# Designing a minibinder for thiamine-phosphate synthase

The target is thiamine-phosphate synthase from Escherichia coli O9:H4.

Target sequence: MYQPDFPPVPFRLGLYPVVDSVQWIERLLDAGVRTLQLRIKDRRDEEVEADVVAAIALGRRYNARLFINDYWRLAIKHQAYGVHLGQEDLQATDLNAIRAAGLRLGVSTHDDMEIDVALAARPSYIALGHVFPTQTKQMPSAPQGLEQLARHVERLADYPTVAIGGVSLARAPAVIATGVGSIAVVSAITQAADWRLATAQLLEIAGVGDE

Starting binder: DDDDDDELIEQIKMFAFAFKIRINRMRRRFIKELSGDNISPEDRRRARRKFRRRIRRTVKFFIRKVRVLFKINKERKRLKRRRRRDRRRRDRRD

Here is the predicted structure of the unmutated complex.
């Protein structure tokens, strides 16, 4: 039974690009994306606050589900839609403050133990990765990653789930076939020769998400 | 063209693999649901109807996404023909 301690998200979040600039946020919103994450690494809050404010404002303008990665104090201060945290950040973060501010919470997980830890927090969604680890050269289909993803999706049947890690346009159909509600992508869009076409095709595969 | 069709075939193989896993897990859950309890004949029939509906929906989803894969492959081929035509025009102007 899906019973989050944070505001819920739809079971299907659809295509979920993860990008590191406000320019990318605006481009993707213009292209029809409605679930996305601003992920800026290794910066102090003061260095990224302007970008966080701008991204949140864009998310509101487009009525989109925009998540802020790691910077939970800024997300609270500027009333973001939600926050995304990794396992290490989950332990170091004041989850009560996020909950009290009414923000959604997404949590990264990599195995059954991390899923147990995440479920104890009762987040809005659970991210499952890395589906295709970069350290593992799996040819041609990376069937081990898909089998593990399918198992975790089945375990989490009612919970909104997001697949992440090495998901390309070529691999996206197989990922969505597991029944996962969402696919997070980075380089499949930002490194594509034609990012508008890649986004449109990924939207057809994964959808924009439920209301 | 042959390379594009090879890419489509690989996508379909990966998709079918993931779909097979999903169907097999649905089947195992259904079988477990029927075997572990004192289930009335009426409850058994209800569970079978629910399972058939879920399978039907999942198969329809599969068919719809296979059509998307063919659509994407067609667009890939169209873009490659356009690029060859544009290169020929540039080469002829040089």
């Amino acid at each position: 039974m899906y019973q989050p301690d944070f505001p819920p998200v739809p079971f299907r979040l659809g295509l979920y690009p993860v990008v590191d600039s406000v320019q990318w946020i605006e481009r993707l919103l213009d292209a029809g994306v409605r679930t996305l994450q601003l992920r800026i690494k290794d910066r102090r809050d003061e260095e990224v606050e302007a970008d966080v404010v701008a991204a949140i404002a864009l998310g509101r303008r487009y009525n989109a589900r925009l998540f802020i990665n790691d910077y939970w104090r800024l997300a609270i201060k500027h009333q973001a839609y939600g926050v995304h945290l990794g396992q290490e950040d989950l332990q170091a973060t004041d989850l009560n403050a996020i909950r009290a501010a009414g923000l959604r919470l997404g949590v990264s997980t990599h195995d059954d133990m991390e899923i147990d830890v995440a479920l104890a927090a009762r987040p809005s969604y659970i991210a499952l990765g890395h589906v295709f680890p970069t350290q593992t050269k799996q040819m041609p289909s990376a069937p081990q990653g898909l089998e593990q993803l399918a198992r975790h999706v089945e375990r989490l049947a009612d919970y909104p789930t997001v697949a992440i890690g090495g998901v390309s346009l070529a691999r996206a159909p197989a990922v969505i076939a597991t029944g996962v509600g969402s696919i997070a992508v980075v380089s499949a869009i930002t490194q594509a020769a034609d990012w508008r076409l890649a986004t449109a095709q990924l939207l057809e595969i994964a959808g924009v998400g439920d209301e | 063209d042959d390379d594009d069709d090879d890419e489509l075939i690989e996508q379909i193989k990966m998709f079918a693999f993931a779909f097979k896993i999903r169907i097999n897990r649905m089947r195992r859950r259904f079988i477990k649901e029927l075997s572990g309890d004192n289930i009335s004949p009426e409850d058994r029939r209800r569970a079978r109807r629910k399972f058939r509906r879920r399978i039907r929906r999942t198969v329809k989803f599969f068919i719809r996404k296979v059509r998307v894969l063919f659509k994407i492959n067609k667009e890939r081929k169209r873009l490659k023909r356009r690029r060859r035509r544009d290169r020929r025009r540039r080469d002829r102007r040089d």

All structures and binding effects here are computed predictions, not measurements.

## Helix 1 at position 14

Q: A binder mutant changes M to L at position 14, N to G at 38 and N to K at 73. M14 rests against target L146, R171 and A174, while both asparagines lack steady contacts. Is it predicted to bind better than the start?

A: No, far worse. L14 touches target A142 and L146 but loses R171 and A174. G38 and K73 gain no contacts, and blame cannot be assigned to one substitution.

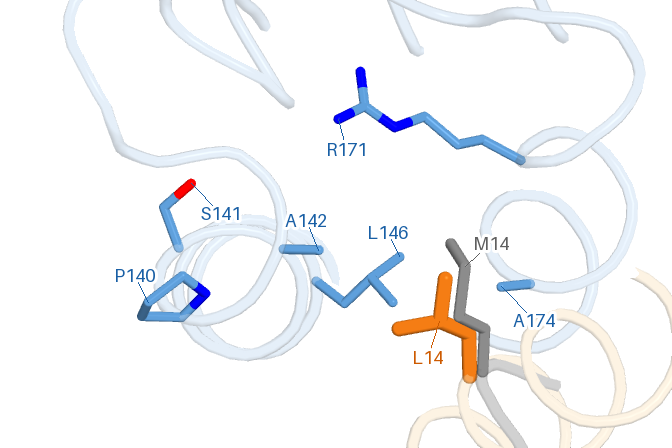
M to L at position 14 near target A142, L146, R171 and A174, with the old side chain gray, the new one orange and target residues blue. Only one of the repeated predictions is pictured each time, with dashes for its possible hydrogen bonds; the text goes by what most predictions agree on, which may be fewer bonds.

Q: M to L at position 14, facing that same patch, now comes with V to A at 59 and D to A at 86, both without steady contacts. How does this stack up against the start?

A: Behind it, in the prediction. L14 meets target A142, L146 and A174, but not R171. Neither alanine engages the target, though losing V59 might affect the binder's own packing.

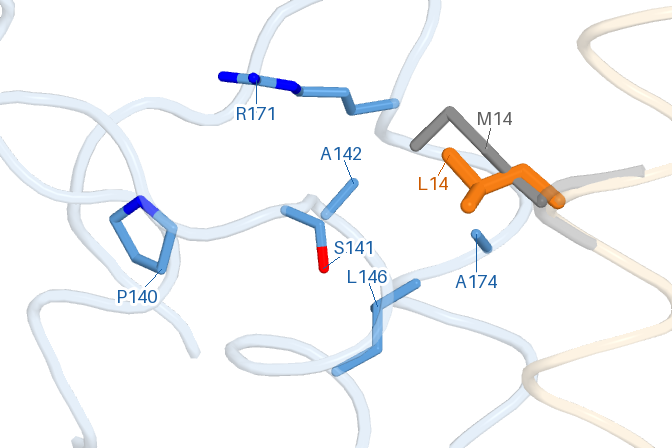
M to L at position 14 beside target A142, L146 and A174.

Q: M to L at position 14 is combined with R to V at 25 and K to L at 65. R25 lies against target R151 and E154, and K65 hydrogen-bonds to the backbone of target E204 and I205. What happens to the interaction?

A: It is predicted to tighten, making this the best design so far. L14 and V25 keep their predecessors' partners, while L65 settles against target I176, A177 and V208. Covering that hydrophobic patch may help, as may removing a positive charge beside R151. Leucine at 14 also appears in the weaker mutants, so its companions probably matter more.

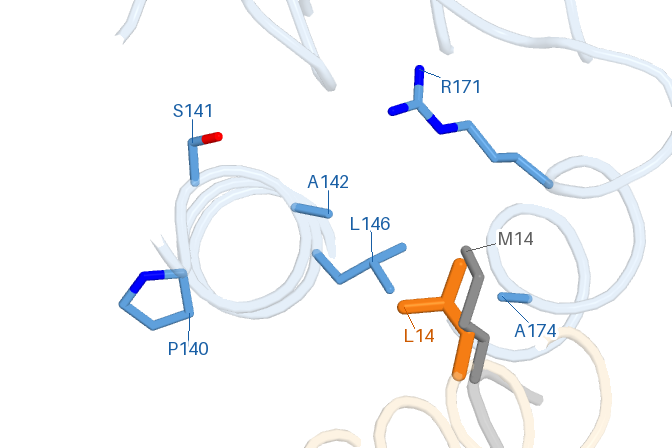
M to L at position 14 with target L146, R171 and A174.

## Helix 1 along the target surface

Q: A mutant changes I to F at position 21, R to S at 29 and E to R at 42. I21 touches target L146 and E147, R29 forms a salt bridge with target E154, and E42 has no steady partner. Does predicted binding go down?

A: No, it stays about level, and the mutant is not kept. F21 additionally reaches target P143, and S29 hydrogen-bonds to E154, but binder F61 loses some packing. Gains and losses may cancel.

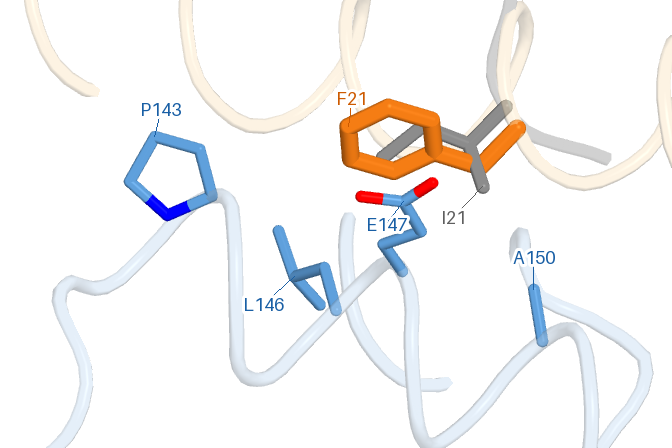
I to F at position 21 near target P143, L146 and E147.

Q: Consider I to R at position 21, R to H at 22 and M to R at 26. I21 sits on target L146 and E147, and M26 grazes target E154. R22 touches target T178, hydrogen-bonds to the A177 backbone and pairs with D210. Would these help or hurt?

A: The prediction says hurt, badly. The binder shifts, R21 pairs with E154, H22 makes only faint contact and R26 none that lasts. Binder L14 and F15 lose packing, which new salt bridges apparently cannot replace.

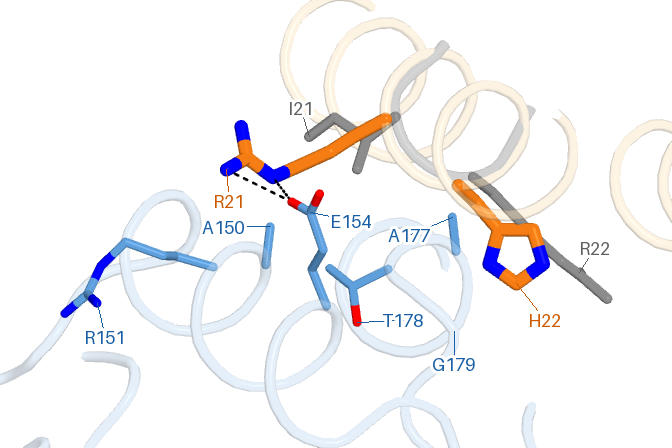
I to R at position 21 and R to H at 22 near target A150, E154 and T178, with the old binder laid onto the new pose.

Q: A mutant has A to L at position 18, R to S at 28 and R to K at 29. A18 sits against target A174, R28 has no steady partner, and R29 pairs with target E154. Is affinity gained or lost?

A: Predicted affinity falls sharply. K29 keeps the salt bridge, and L18 touches target L146, A174 and T178, but binder Q11, L14 and I21 each lose contact. The bulkier leucine may prop the helix away from the target.

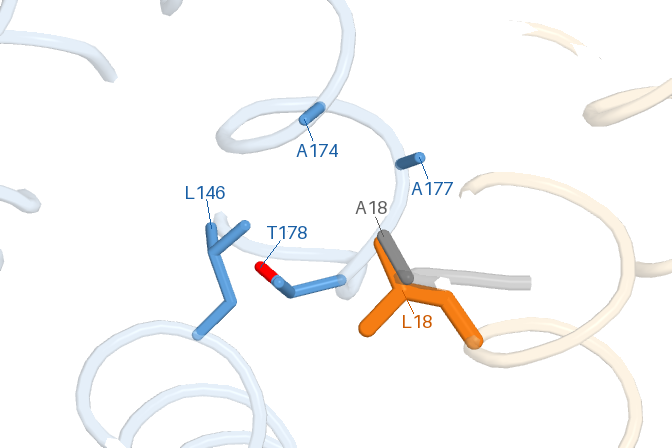
A to L at position 18 among target L146, A174 and T178.

Q: Take F to R at position 17, R to Y at 22 and R to Y at 64. F17 lies on target P143, R22 engages target A177, T178 and D210, and R64 hydrogen-bonds to the backbone of target G209. Is this predicted to be the better binder?

A: No, much worse. R17 only brushes target L146 and E147, Y22 meets T178 and G179 without the salt bridge, and Y64 bonds to the E204 backbone. Losing the ring against proline is one plausible cost.

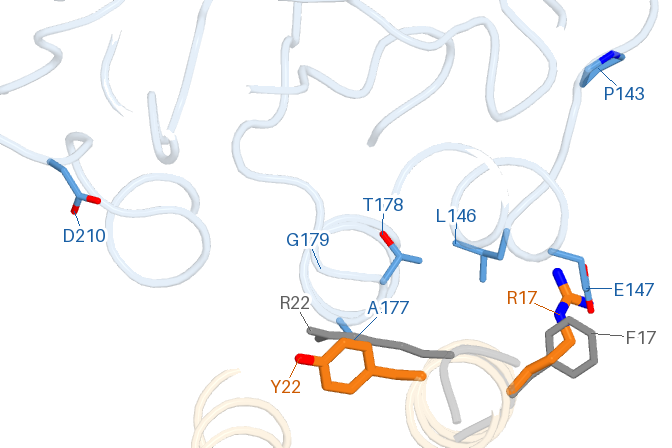
F to R at position 17 and R to Y at 22 near target P143, L146, T178 and D210.

Q: A mutant changes F to K at position 15 and F to M at 17. F15 covers target P173 and A177, and F17 covers target P143. How does it compare with the best design so far?

A: Far behind it, with no reliable bound arrangement predicted. Both rings are gone, and lysine brings a charge to a nonpolar patch, which probably suits it poorly.

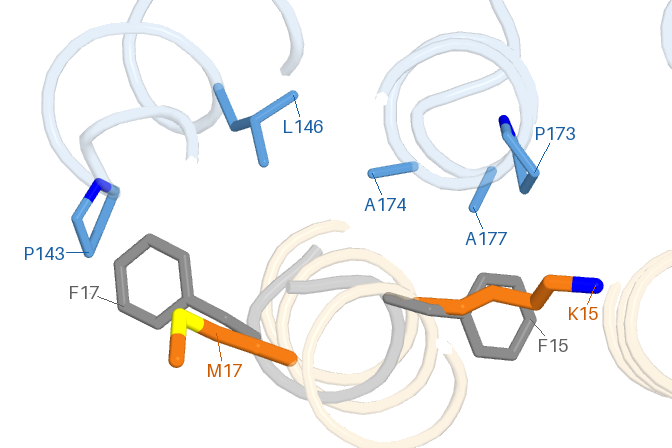
F to K at position 15 and F to M at 17 with target P143, P173 and A177.

## Where both helices meet the target

Q: The substitutions are F to W at position 15, V to E at 25 and V to H at 68. F15 touches target P173 and A177, V25 target R151 and E154, and V68 target E204 and I205. What happens to the interaction?

A: It is predicted to loosen greatly, and the binder cannot be placed with confidence. Crowding by W15, repulsion between E25 and E154, or a polar H68 against I205 could each contribute.

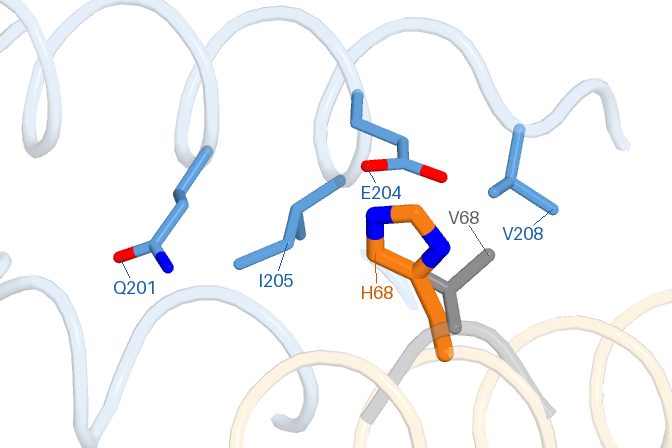
V to H at position 68 near target E204, I205 and V208, with the mutant laid onto the earlier design's pose.

Q: A mutant changes M to W at position 26 and E to W at 75. M26 grazes target E154, while E75 hydrogen-bonds to target Q201 and sits near the like-charged E204. Does predicted binding go down?

A: Yes, steeply. W26 finds no steady partner, and W75 lies against target L197 and Q201. Binder V25 loses target R151, and binder R54 loses its salt bridge to E154, so the large rings may disturb the fit.

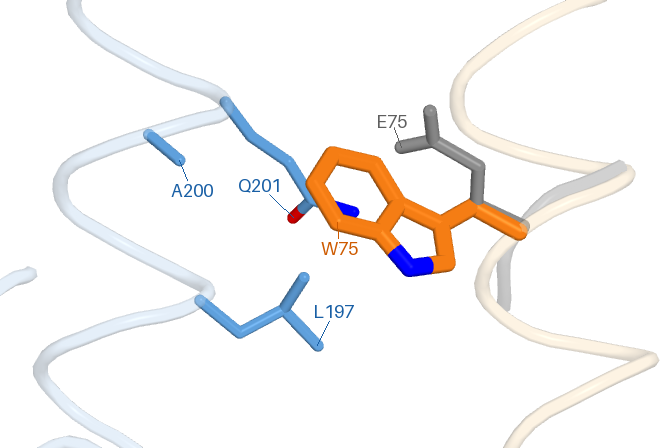
E to W at position 75 beside target L197 and Q201.

## Helix 2 at position 61

Q: Consider F to K at position 61, E to L at 75 and L to I at 79. F61 spans target I176, A177 and V208 through D210, E75 bonds to target Q201, and L79 brushes target L197. Would these help or hurt?

A: Neither, really, in the prediction, and they are dropped. K61 touches I176 and G209 and pairs with D210, which binder R22 gives up. L75 rests on L197, and I79 only skims it. The ring at 61 seems replaceable.

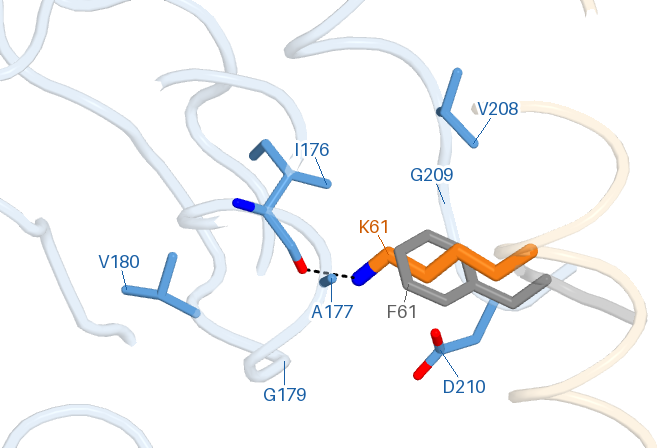
F to K at position 61 near target I176, G209 and D210.

Q: A mutant has D to I at position 4, which has no steady contact, and F to V at 61, where the ring spans that same patch. Is affinity gained or lost?

A: It gains predicted affinity and becomes the best design so far. I4 stays clear of the target, and V61 only skims target V208 and G209. Binder R64 now reaches V208 and pairs with target E211, while binder R22 loses D210. The smaller side chain may let helix 2 settle differently, but the contacts do not clearly explain the gain.

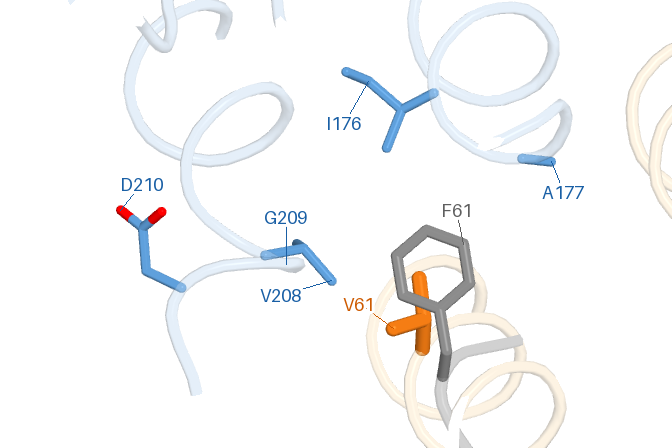
F to V at position 61 near target V208, G209 and D210.

## Around target A170, P173 and I205

Q: Take Q to F at position 11, F to W at 19 and L to I at 79. Q11 rests on target A170, while F19 and L79 graze target A177 and L197 respectively. Is this predicted to bind better?

A: No, comparably, so it is set aside. F11 keeps A170, W19 still just grazes A177, and I79 sits closer against L197. The added bulk seems to find little more surface to cover.

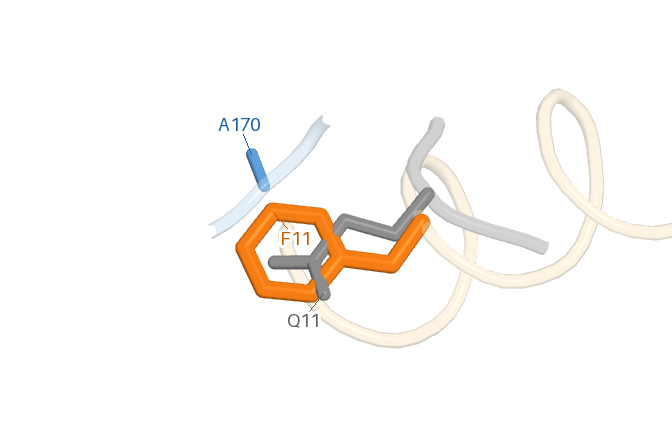
Q to F at position 11 beside target A170.

Q: A mutant changes F to L at position 15, R to S at 29 and V to I at 68. F15 covers target P173 and A177, R29 pairs with target E154, and V68 touches target E204 and I205. How does it stack up against the best design so far?

A: It is predicted to be ahead, and takes over that role. L15 keeps P173, S29 hydrogen-bonds to E154, I68 keeps the same partners, and binder V61 closes onto target V208. S29 also appears in an earlier level mutant, so a snugger fit at 15 or 68 is plausible, though unproven.

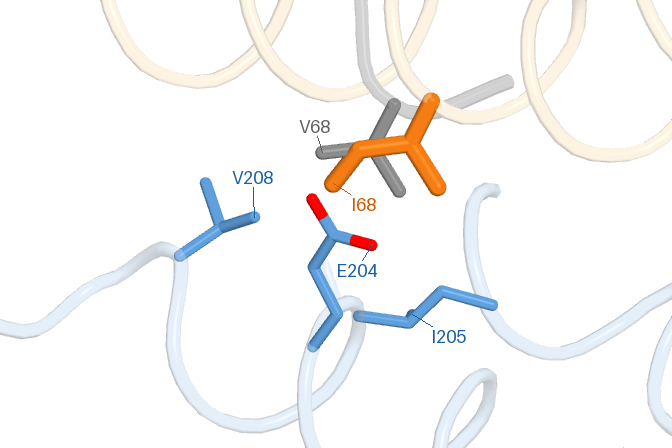
V to I at position 68 with target E204, I205 and V208.

## Target E147 and E154

Q: The substitutions are N to R at position 24 and I to A at 31, where neither original has a steady contact. What happens to the interaction?

A: Nothing notable is predicted, and neither is kept. R24 forms a salt bridge with target E147, and A31 stays clear. Water may compete with such a charge pair, limiting its value.

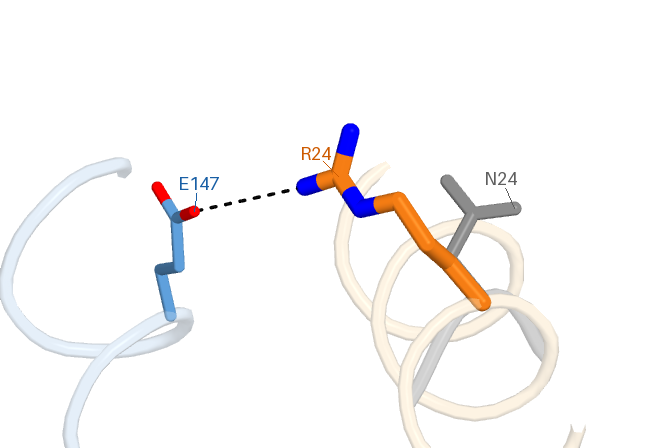
N to R at position 24 beside target E147.

Q: N to R at position 24 now comes with E to Q at 33 and S to N at 35, all at sites without steady contacts. Does predicted binding go down?

A: No, it stays about level, and the best design so far stands. Only R24 engages the target, again through E147, suggesting that this salt bridge adds little.

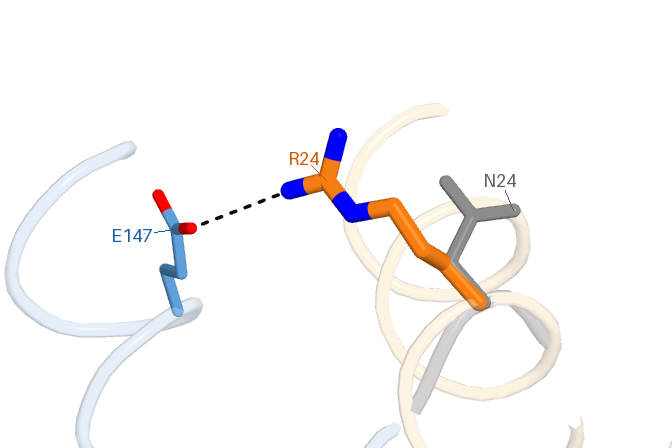
N to R at position 24 with target E147.

Q: A mutant changes R to K at position 54 and R to H at 92. R54 pairs with target E154, and R92 has no steady partner. Would these help or hurt?

A: Neither, by prediction, so they are not adopted. K54 preserves the salt bridge and H92 stays clear, although binder F17 loses target L146. Either positive side chain seems adequate at 54.

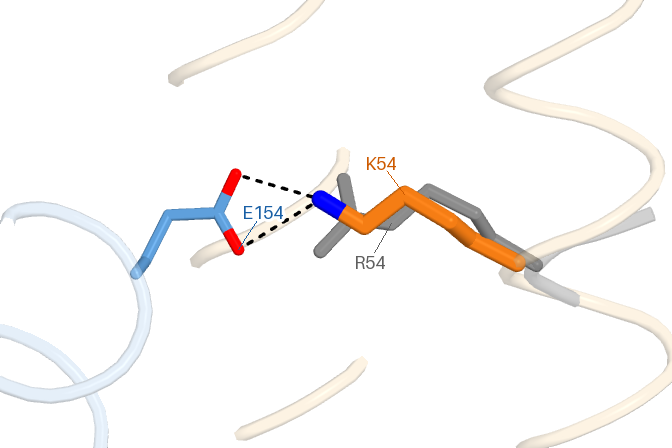
R to K at position 54 beside target E154.

## What the target favors

The best design overall is predicted to bind far better than the start. It carries D to I at position 4, M to L at 14, F to L at 15, R to V at 25, R to S at 29, F to V at 61, K to L at 65 and V to I at 68.

Final binder: DDDIDDELIEQIKLLAFAFKIRINVMRRSFIKELSGDNISPEDRRRARRKFRRRIRRTVKVFIRLVRILFKINKERKRLKRRRRRDRRRRDRRD

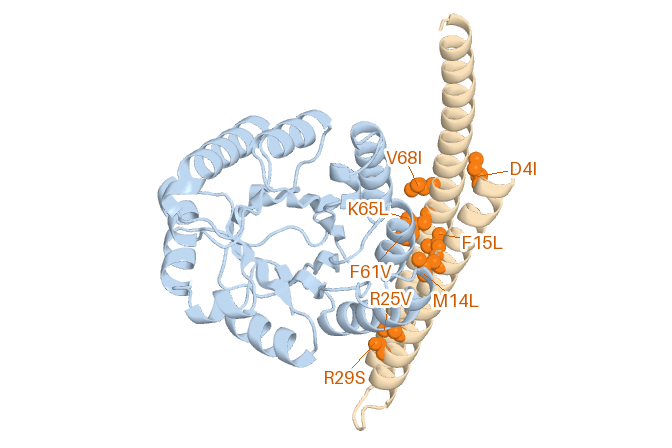
The final complex, with the target pale blue, the binder pale orange and side chains that differ from the start as orange spheres.

The predictions favor mostly medium-sized hydrophobic side chains, though no substitution is tested alone. On binder helix 1, L14 covers target L146, R171 and A174, L15 meets P173, F17 lies on P143 and L146, a small A18 fits against A174, and V25 faces A150, R151 and E154. On helix 2, L65 covers target P173, I176, A177 and V208, supported by V61 on V208 and I68 on E204 and I205.

Polar contacts surround this core. Binder R22, S29 and R54 converge on target E154, and binder K71 pairs with target E204. Arginine is present at 22 in every improved design, lysine also serves at 54, and an extra salt bridge to target E147 brings no clear predicted gain.

The predictions argue against charges at binder positions 15, 17 and 21, glutamate at 25, extra bulk at 18, histidine at 68 and tryptophan at 15, 26 or 75. Each appears only in combinations that fare far worse, so these are cautions about likely causes.